# Shaping a minibinder for a TetR family protein

The target is a bacterial regulatory protein of the TetR family. Its binding site is mostly helical, with hydrophobic patches bordered by polar and charged side chains.

Target sequence: MPNLETSSKKLHIIRTAIGLFTTYGFHTAGVDLITKECDVPKATLYNYFRSKEGLIEMCIAFQKSLLKEEVLAIIYSSHYRTPTDKIKEIVVLHVNLNSLYHLLLKAFFEIKGTYPQAYRMAIEYRKWLIRELFDLIFSLETRALKLDADMVLNLIDGLMFGFLSTNSLSKRDEVLERFFMPVR

Starting binder sequence: DEELLEYVIETGKEAVRGAREAEKTDPKRAAVYFEAIYFKLESYAYAAGMSEEELRELMREVMKA

Here is the predicted structure of the unmutated complex.
Amino acid sequence: MPNLETSSKKLHIIRTAIGLFTTYGFHTAGVDLITKECDVPKATLYNYFRSKEGLIEMCIAFQKSLLKEEVLAIIYSSHYRTPTDKIKEIVVLHVNLNSLYHLLLKAFFEIKGTYPQAYRMAIEYRKWLIRELFDLIFSLETRALKLDADMVLNLIDGLMFGFLSTNSLSKRDEVLERFFMPVR
Amino acid sequence: DEELLEYVIETGKEAVRGAREAEKTDPKRAAVYFEAIYFKLESYAYAAGMSEEELRELMREVMKA
């Protein structure tokens, strides 16, 4: 059986493609640009991924997996002692420089019609995160609604829109305090 | 661009419907939901370079939910 413990070349292509898709968008970053930036032949890319669509799916899967691991690390961490602290750290994880979430956010609106399988993978992350956020909020308030978790995700998206346009995080802490009850 | 706008409108309408349902029993909680919705739309509008009039039109469209 082939050992696909991410060969350095396959992983190099994935990481490079993630950077290009995040910067230029899924449509603009073509195979020619990607292979040039990776310094690999087109044949090598097609051997690993079969198509641009297959590469996009792998990029989405890779980022989703890493981001889920980071969220779970926060949830199960003994370092973050309260559910409120965990929620705040999840927001910080999504809204920062080099956020793993940036590619997924771009996918939500760029690829629904053109790469529907990759789109579904990105949307499944959103659904998963809503469930995890609800569980945290419910542990603080037994009257929690799914809508409360949806609103946290709305705040994350809004903060990302602001951060990506200004490269400033100054609003993040203010927003967290306004929309979450301060711990007393 | 156009895809992002569609995404923002659809997710905004979904949130407004939820906030209006919550408003029937918990107006203070619903007010917080509406503030979050407004923040997202304002942030998007700023990032998209929208005029104040375009933001108001976006708000009206989302509030049609």

Nothing here is measured in a lab: all structures and outcomes are computed. Each variant is built on the incumbent, the best design so far, and compared with it. Replacements are always in the 65-residue binder, and residues numbered above 100 belong to the target.

## The face of helix 1

Binder Tyr7 rests against target Phe108 and Phe109 and hydrogen-bonds to Arg126. Is Tyr7Trp predicted to strengthen or weaken binding?

Prediction: Strengthen it greatly, making this the incumbent. Trp7 keeps both phenylalanines and reaches Leu105 and Asp157. Its larger ring probably outweighs the loss of hydrogen bonds to Arg126 and, from binder Lys40, to Asn154.

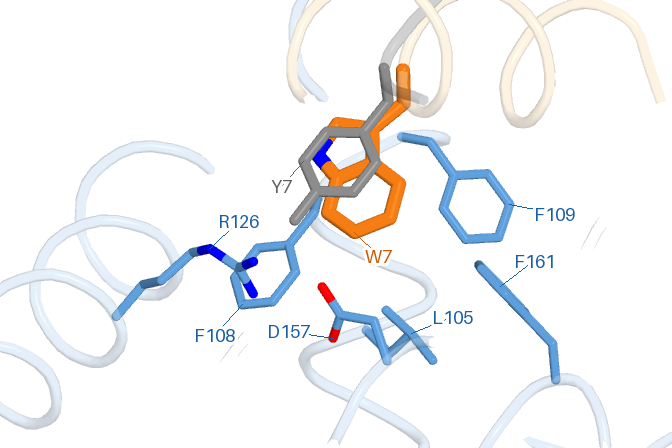
Tyr7Trp, with the old side chain gray, the new one orange, and target residues including Leu105, Phe108 and Phe109 blue. Only one of the repeated predictions is pictured each time, with dashes for its possible hydrogen bonds; the text counts only contacts that most of the models share.

Binder Thr11 has no consistent target contact. Would you keep Thr11Ile or drop it?

Prediction: Drop it; modelled binding suffers badly. The complex cannot be placed reliably, so contacts offer no explanation.

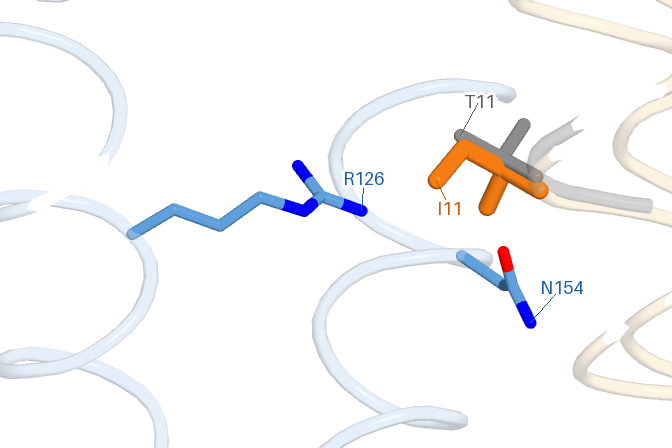
Thr11Ile near target Arg126 and Asn154.

## The length of helix 2

Binder Lys40 lies along target Asn154 and Phe161 and forms a salt bridge with Asp157, close to the like-charged Arg126. Does Lys40Ala weaken or strengthen the modelled association?

Prediction: Weakens it sharply. Ala40 only grazes Asn154 and Gly158, and binder Ala36 and Phe39 lose some packing. A methyl group probably leaves too much space empty.

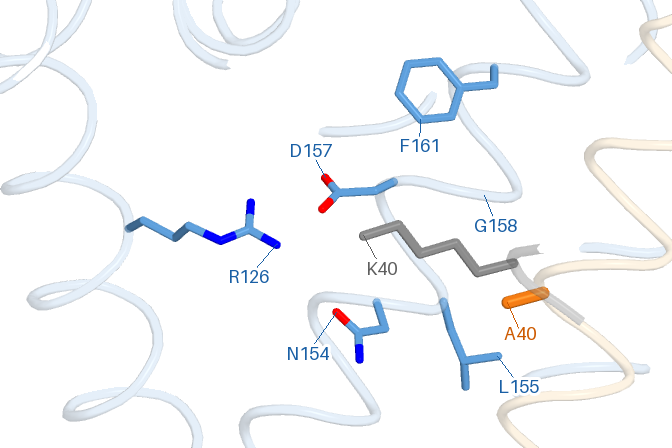
Lys40Ala among target Asn154, Asp157, Gly158 and Phe161.

Binder Phe39 sits against target Leu155, Gly158, Leu159 and Val175. If we make Phe39Asp, do we lose predicted affinity?

Prediction: Yes, it falls steeply, and no dependable binding arrangement emerges. Burying a carboxylate in this hydrophobic patch is probably costly.

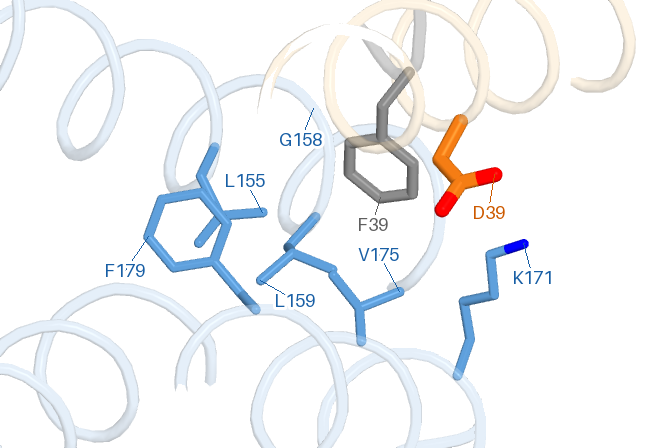
Phe39Asp beside target Leu155, Leu159, Val175 and Phe179.

Binder Lys40 still spans target Asn154, Asp157 and Phe161. Is Lys40Ser predicted to strengthen or weaken binding?

Prediction: Weaken it. Ser40 merely brushes Asn154 and Gly158, while binder Ala36 loses Met151 and Phe179. A hydroxyl apparently cannot substitute for reach.

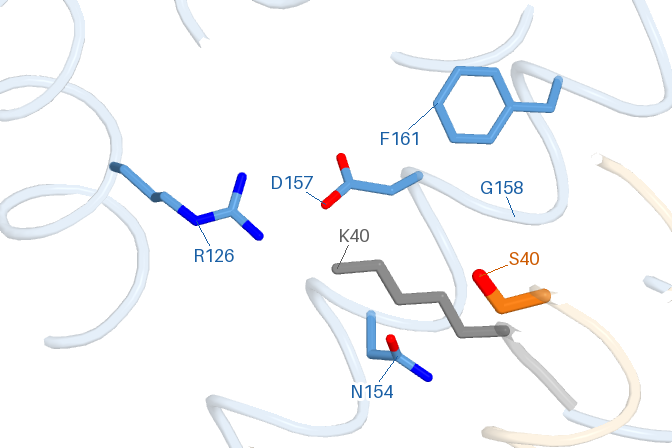
Lys40Ser with target Asn154, Asp157, Gly158 and Phe161.

Binder Ala47 touches target Phe161. Would you keep Ala47Leu or drop it?

Prediction: Keep it; computed binding improves, and it becomes the incumbent. Leu47 retains Phe161 and adds Leu164 and Ser165, probably covering surface that alanine leaves exposed.

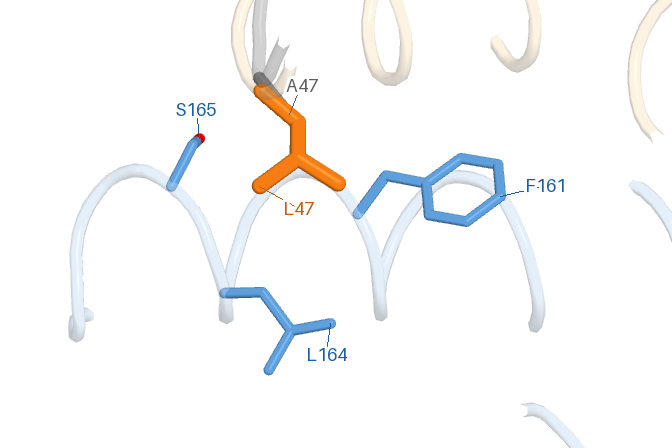
Ala47Leu against target Phe161, Leu164 and Ser165.

Binder Ser43 nestles against target Gly158 and hydrogen-bonds to its backbone. Does Ser43Gly weaken or strengthen the modelled association?

Prediction: Weakens it greatly. Gly43 only skims Gly158, Phe161 and Gly162. The missing hydrogen bond and glycine's flexibility may both be costly in this particular background.

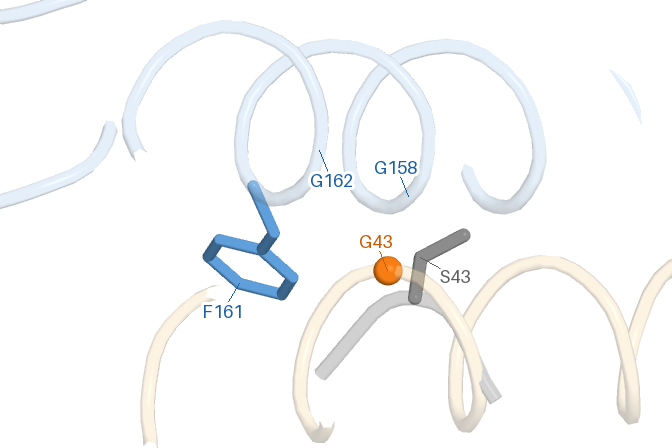
Ser43Gly opposite target Gly158, Phe161 and Gly162.

## Across the two-helix surface

Binder Tyr33 contacts target Leu147 and Met151 and hydrogen-bonds to Asp148, Phe39 covers the Leu155 patch, and Lys40 pairs with Asp157. If we make Tyr33His+Phe39His+Lys40Arg, do we lose predicted affinity?

Prediction: Yes, a great deal. His33 keeps the hydrogen bond and Arg40 the salt bridge, but His33 packs less and His39 loses Leu155. Polarity at position 39 is a plausible cause, though no replacement is isolated.

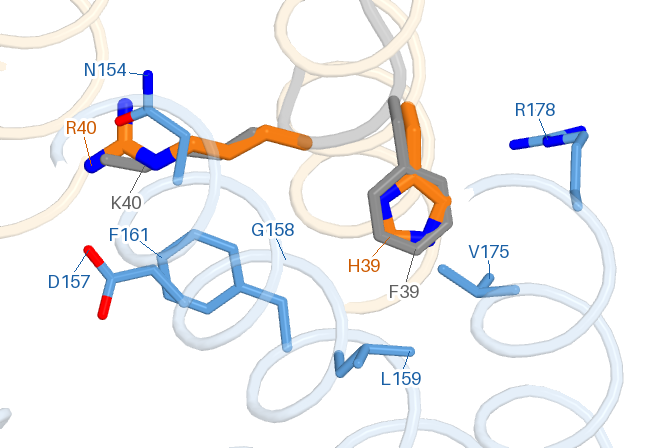
Lys40Arg and Phe39His with target Asp157, Leu159, Phe161 and Val175.

Binder Ala15 grazes target Met151, Ala36 rests on it, and Arg29 touches Leu145 while hydrogen-bonding to the Arg143 backbone. Is Ala15Met+Arg29Tyr+Ala36Leu predicted to strengthen or weaken binding?

Prediction: Weaken it severely. The binder's placement becomes uncertain. Crowding near Met151 or loss of the arginine's hydrogen bond could contribute, but these cannot be separated.

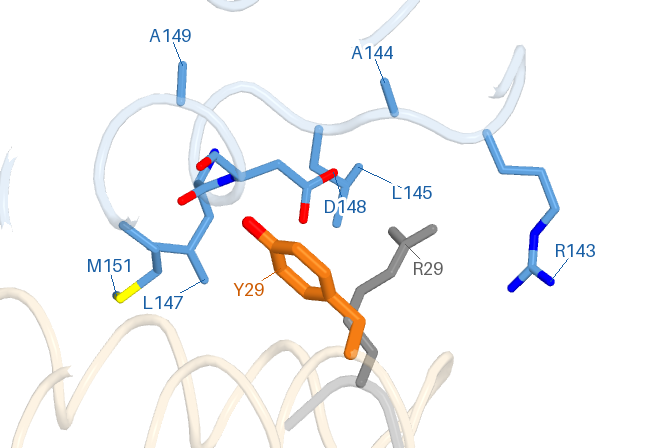
Arg29Tyr, with the variant overlaid on the incumbent's pose, near target Arg143, Leu145 and Asp148.

Binder Leu4 touches target Phe109 and Phe161, Phe39 meets Leu155, Gly158, Leu159 and Val175, and Tyr46 brushes Ser165. Would you keep Leu4Phe+Phe39Ile+Tyr46Gln or drop it?

Prediction: Drop it; expected binding suffers heavily. Phe4 keeps the same partners and Gln46 remains peripheral, but Ile39 trades Gly158 and Leu159 for Phe179. Binder Glu3 also loses target His27 and Phe109. Shape may matter alongside hydrophobicity at position 39, although the other replacements could share the blame.

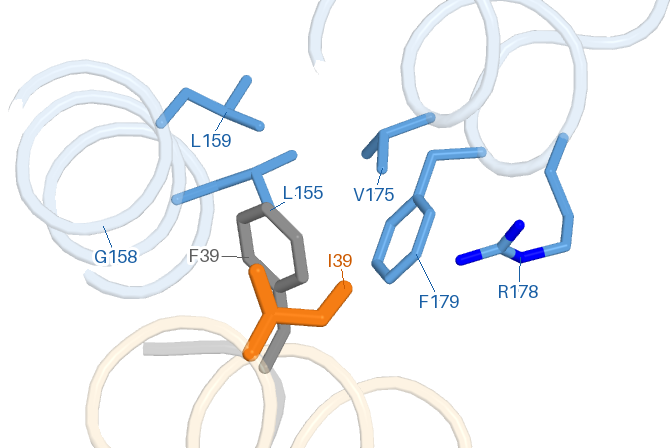
Phe39Ile among target Leu155, Leu159, Val175 and Phe179.

Binder Lys40 pairs with target Asp157 near Arg126, Tyr44 leans on Phe161, and Tyr46 skims Ser165. Does Lys40Met+Tyr44Ala+Tyr46Glu weaken or strengthen the modelled association?

Prediction: Strengthens it, and all three replacements enter the incumbent. Met40 preserves lysine's packing without its salt bridge, Ala44 still meets Phe161, and Glu46 makes only glancing contact. Binder Trp7 now reaches Arg126, while Glu10 and Arg29 form salt bridges with target Lys112 and Asp148, respectively. Relieving repulsion from Arg126 while keeping side-chain length may help, but Met40 is not tested alone.

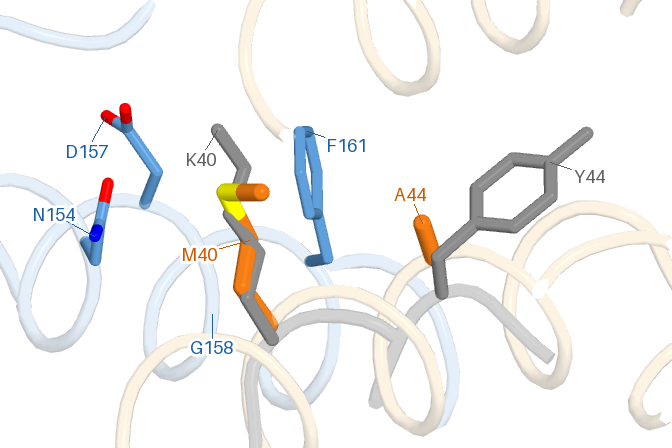
Lys40Met and Tyr44Ala beside target Asn154, Asp157, Gly158 and Phe161.

## Around target Asn154 and Gly158

Binder Ala15 now lightly touches target Asn154. If we make Ala15Asn, do we lose predicted affinity?

Prediction: No, it stays about the same, and the incumbent stands. Asn15 contacts Met151 and hydrogen-bonds to Asn154, perhaps just repaying the cost of shedding water from its amide.

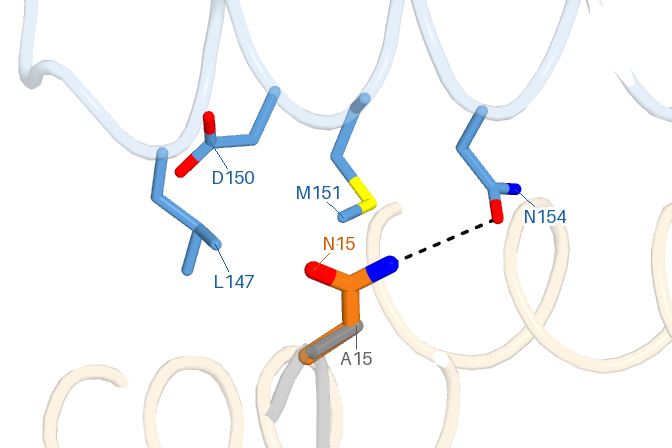
Ala15Asn near target Leu147, Met151 and Asn154.

Binder Thr11 grazes target Arg126 and Asn154, Ala15 also brushes Asn154, and Ser43 hydrogen-bonds to Gly158. Is Thr11Ile+Ala15Asn+Ser43Gly predicted to strengthen or weaken binding?

Prediction: Strengthen it, giving a new incumbent. Asn15 touches Leu147 and hydrogen-bonds to Asn154, while Ile11 and Gly43 make little contact. Binder Phe39 regains Leu155 and the Glu46 backbone bonds to Ser165, although Ala36 and Met40 lose some packing. Alone, Thr11Ile and Ser43Gly each badly hurt earlier incumbents, and Ala15Asn is neutral. The helices may settle differently here, but the contacts do not fully explain the reversal.

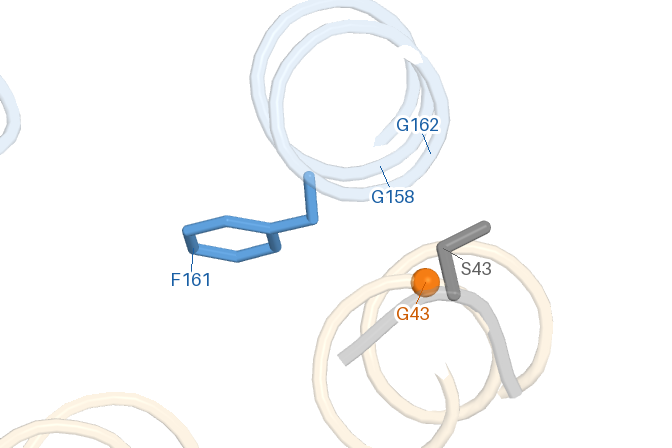
Ser43Gly in the combined variant, facing target Gly158, Phe161 and Gly162.

## The edges of the interface

Binder Met50 lies in a loop and has no lasting target contact. Would you keep Met50Leu or drop it?

Prediction: Either way; computed binding hardly shifts, so the incumbent keeps Met50. Leu50 also finds no steady partner, which probably explains the indifference.

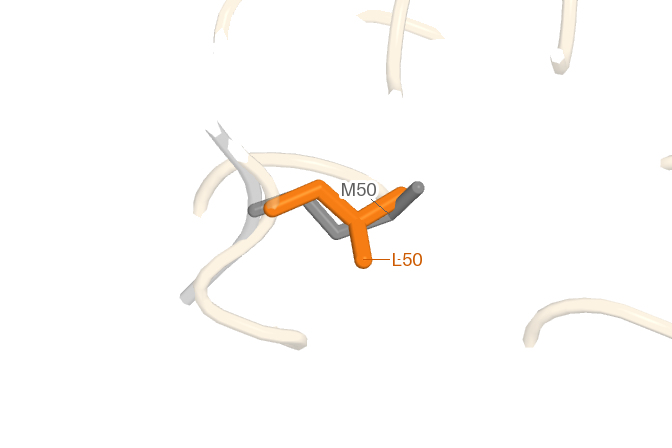
Met50Leu, with no target residue close enough to draw.

Binder Arg29 hydrogen-bonds to the backbone of target Arg143, touches Leu145 and pairs with Asp148. Does Arg29Thr weaken or strengthen the modelled association?

Prediction: Weakens it, so Arg29 stays. Thr29 loses all these contacts, probably because it lacks both length and charge.

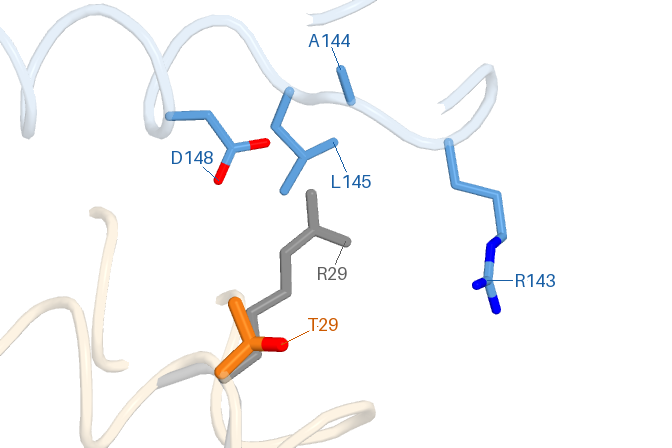
Arg29Thr near target Arg143, Ala144, Leu145 and Asp148.

## The whole interface

The best design carries Tyr7Trp+Thr11Ile+Ala15Asn+Lys40Met+Ser43Gly+Tyr44Ala+Tyr46Glu+Ala47Leu. It is predicted to bind far better than the starting design, with a confidently modelled interface.

Final sequence: DEELLEWVIEIGKENVRGAREAEKTDPKRAAVYFEAIYFMLEGAAELAGMSEEELRELMREVMKA

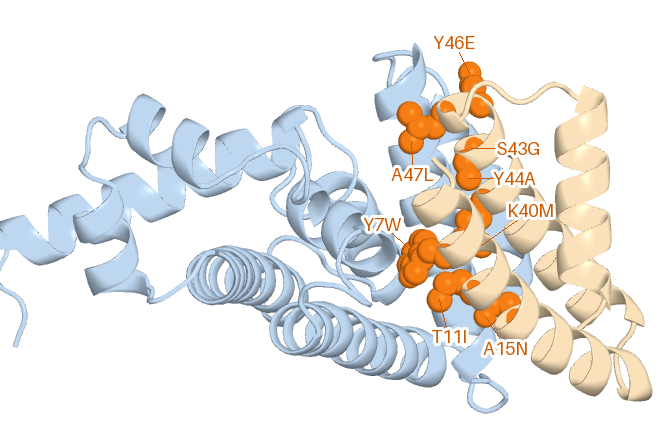
The final complex, with the target pale blue, the binder pale orange, and side chains that differ from the start as orange spheres.

The predictions favor broad hydrophobic coverage: tryptophan at binder position 7 against target Leu105, Phe108 and Phe109, phenylalanine at 39 against Leu155, Leu159 and Val175, and leucine at 47 beside Phe161 and Leu164. Position 40 appears to need a long side chain, though not necessarily a charged one. At the polar edge, they favor arginine at 29, which shares target Asp148 with binder Tyr33.

They disfavor small residues at 40, a negative charge at 39 and shortening Arg29. Histidine or isoleucine at 39 and extra bulk at 15 and 36 are suspect, but only from combined variants. Isoleucine at 11 and glycine at 43 are favored only together, alongside Asn15 in the later background, so neither should be assumed to help elsewhere.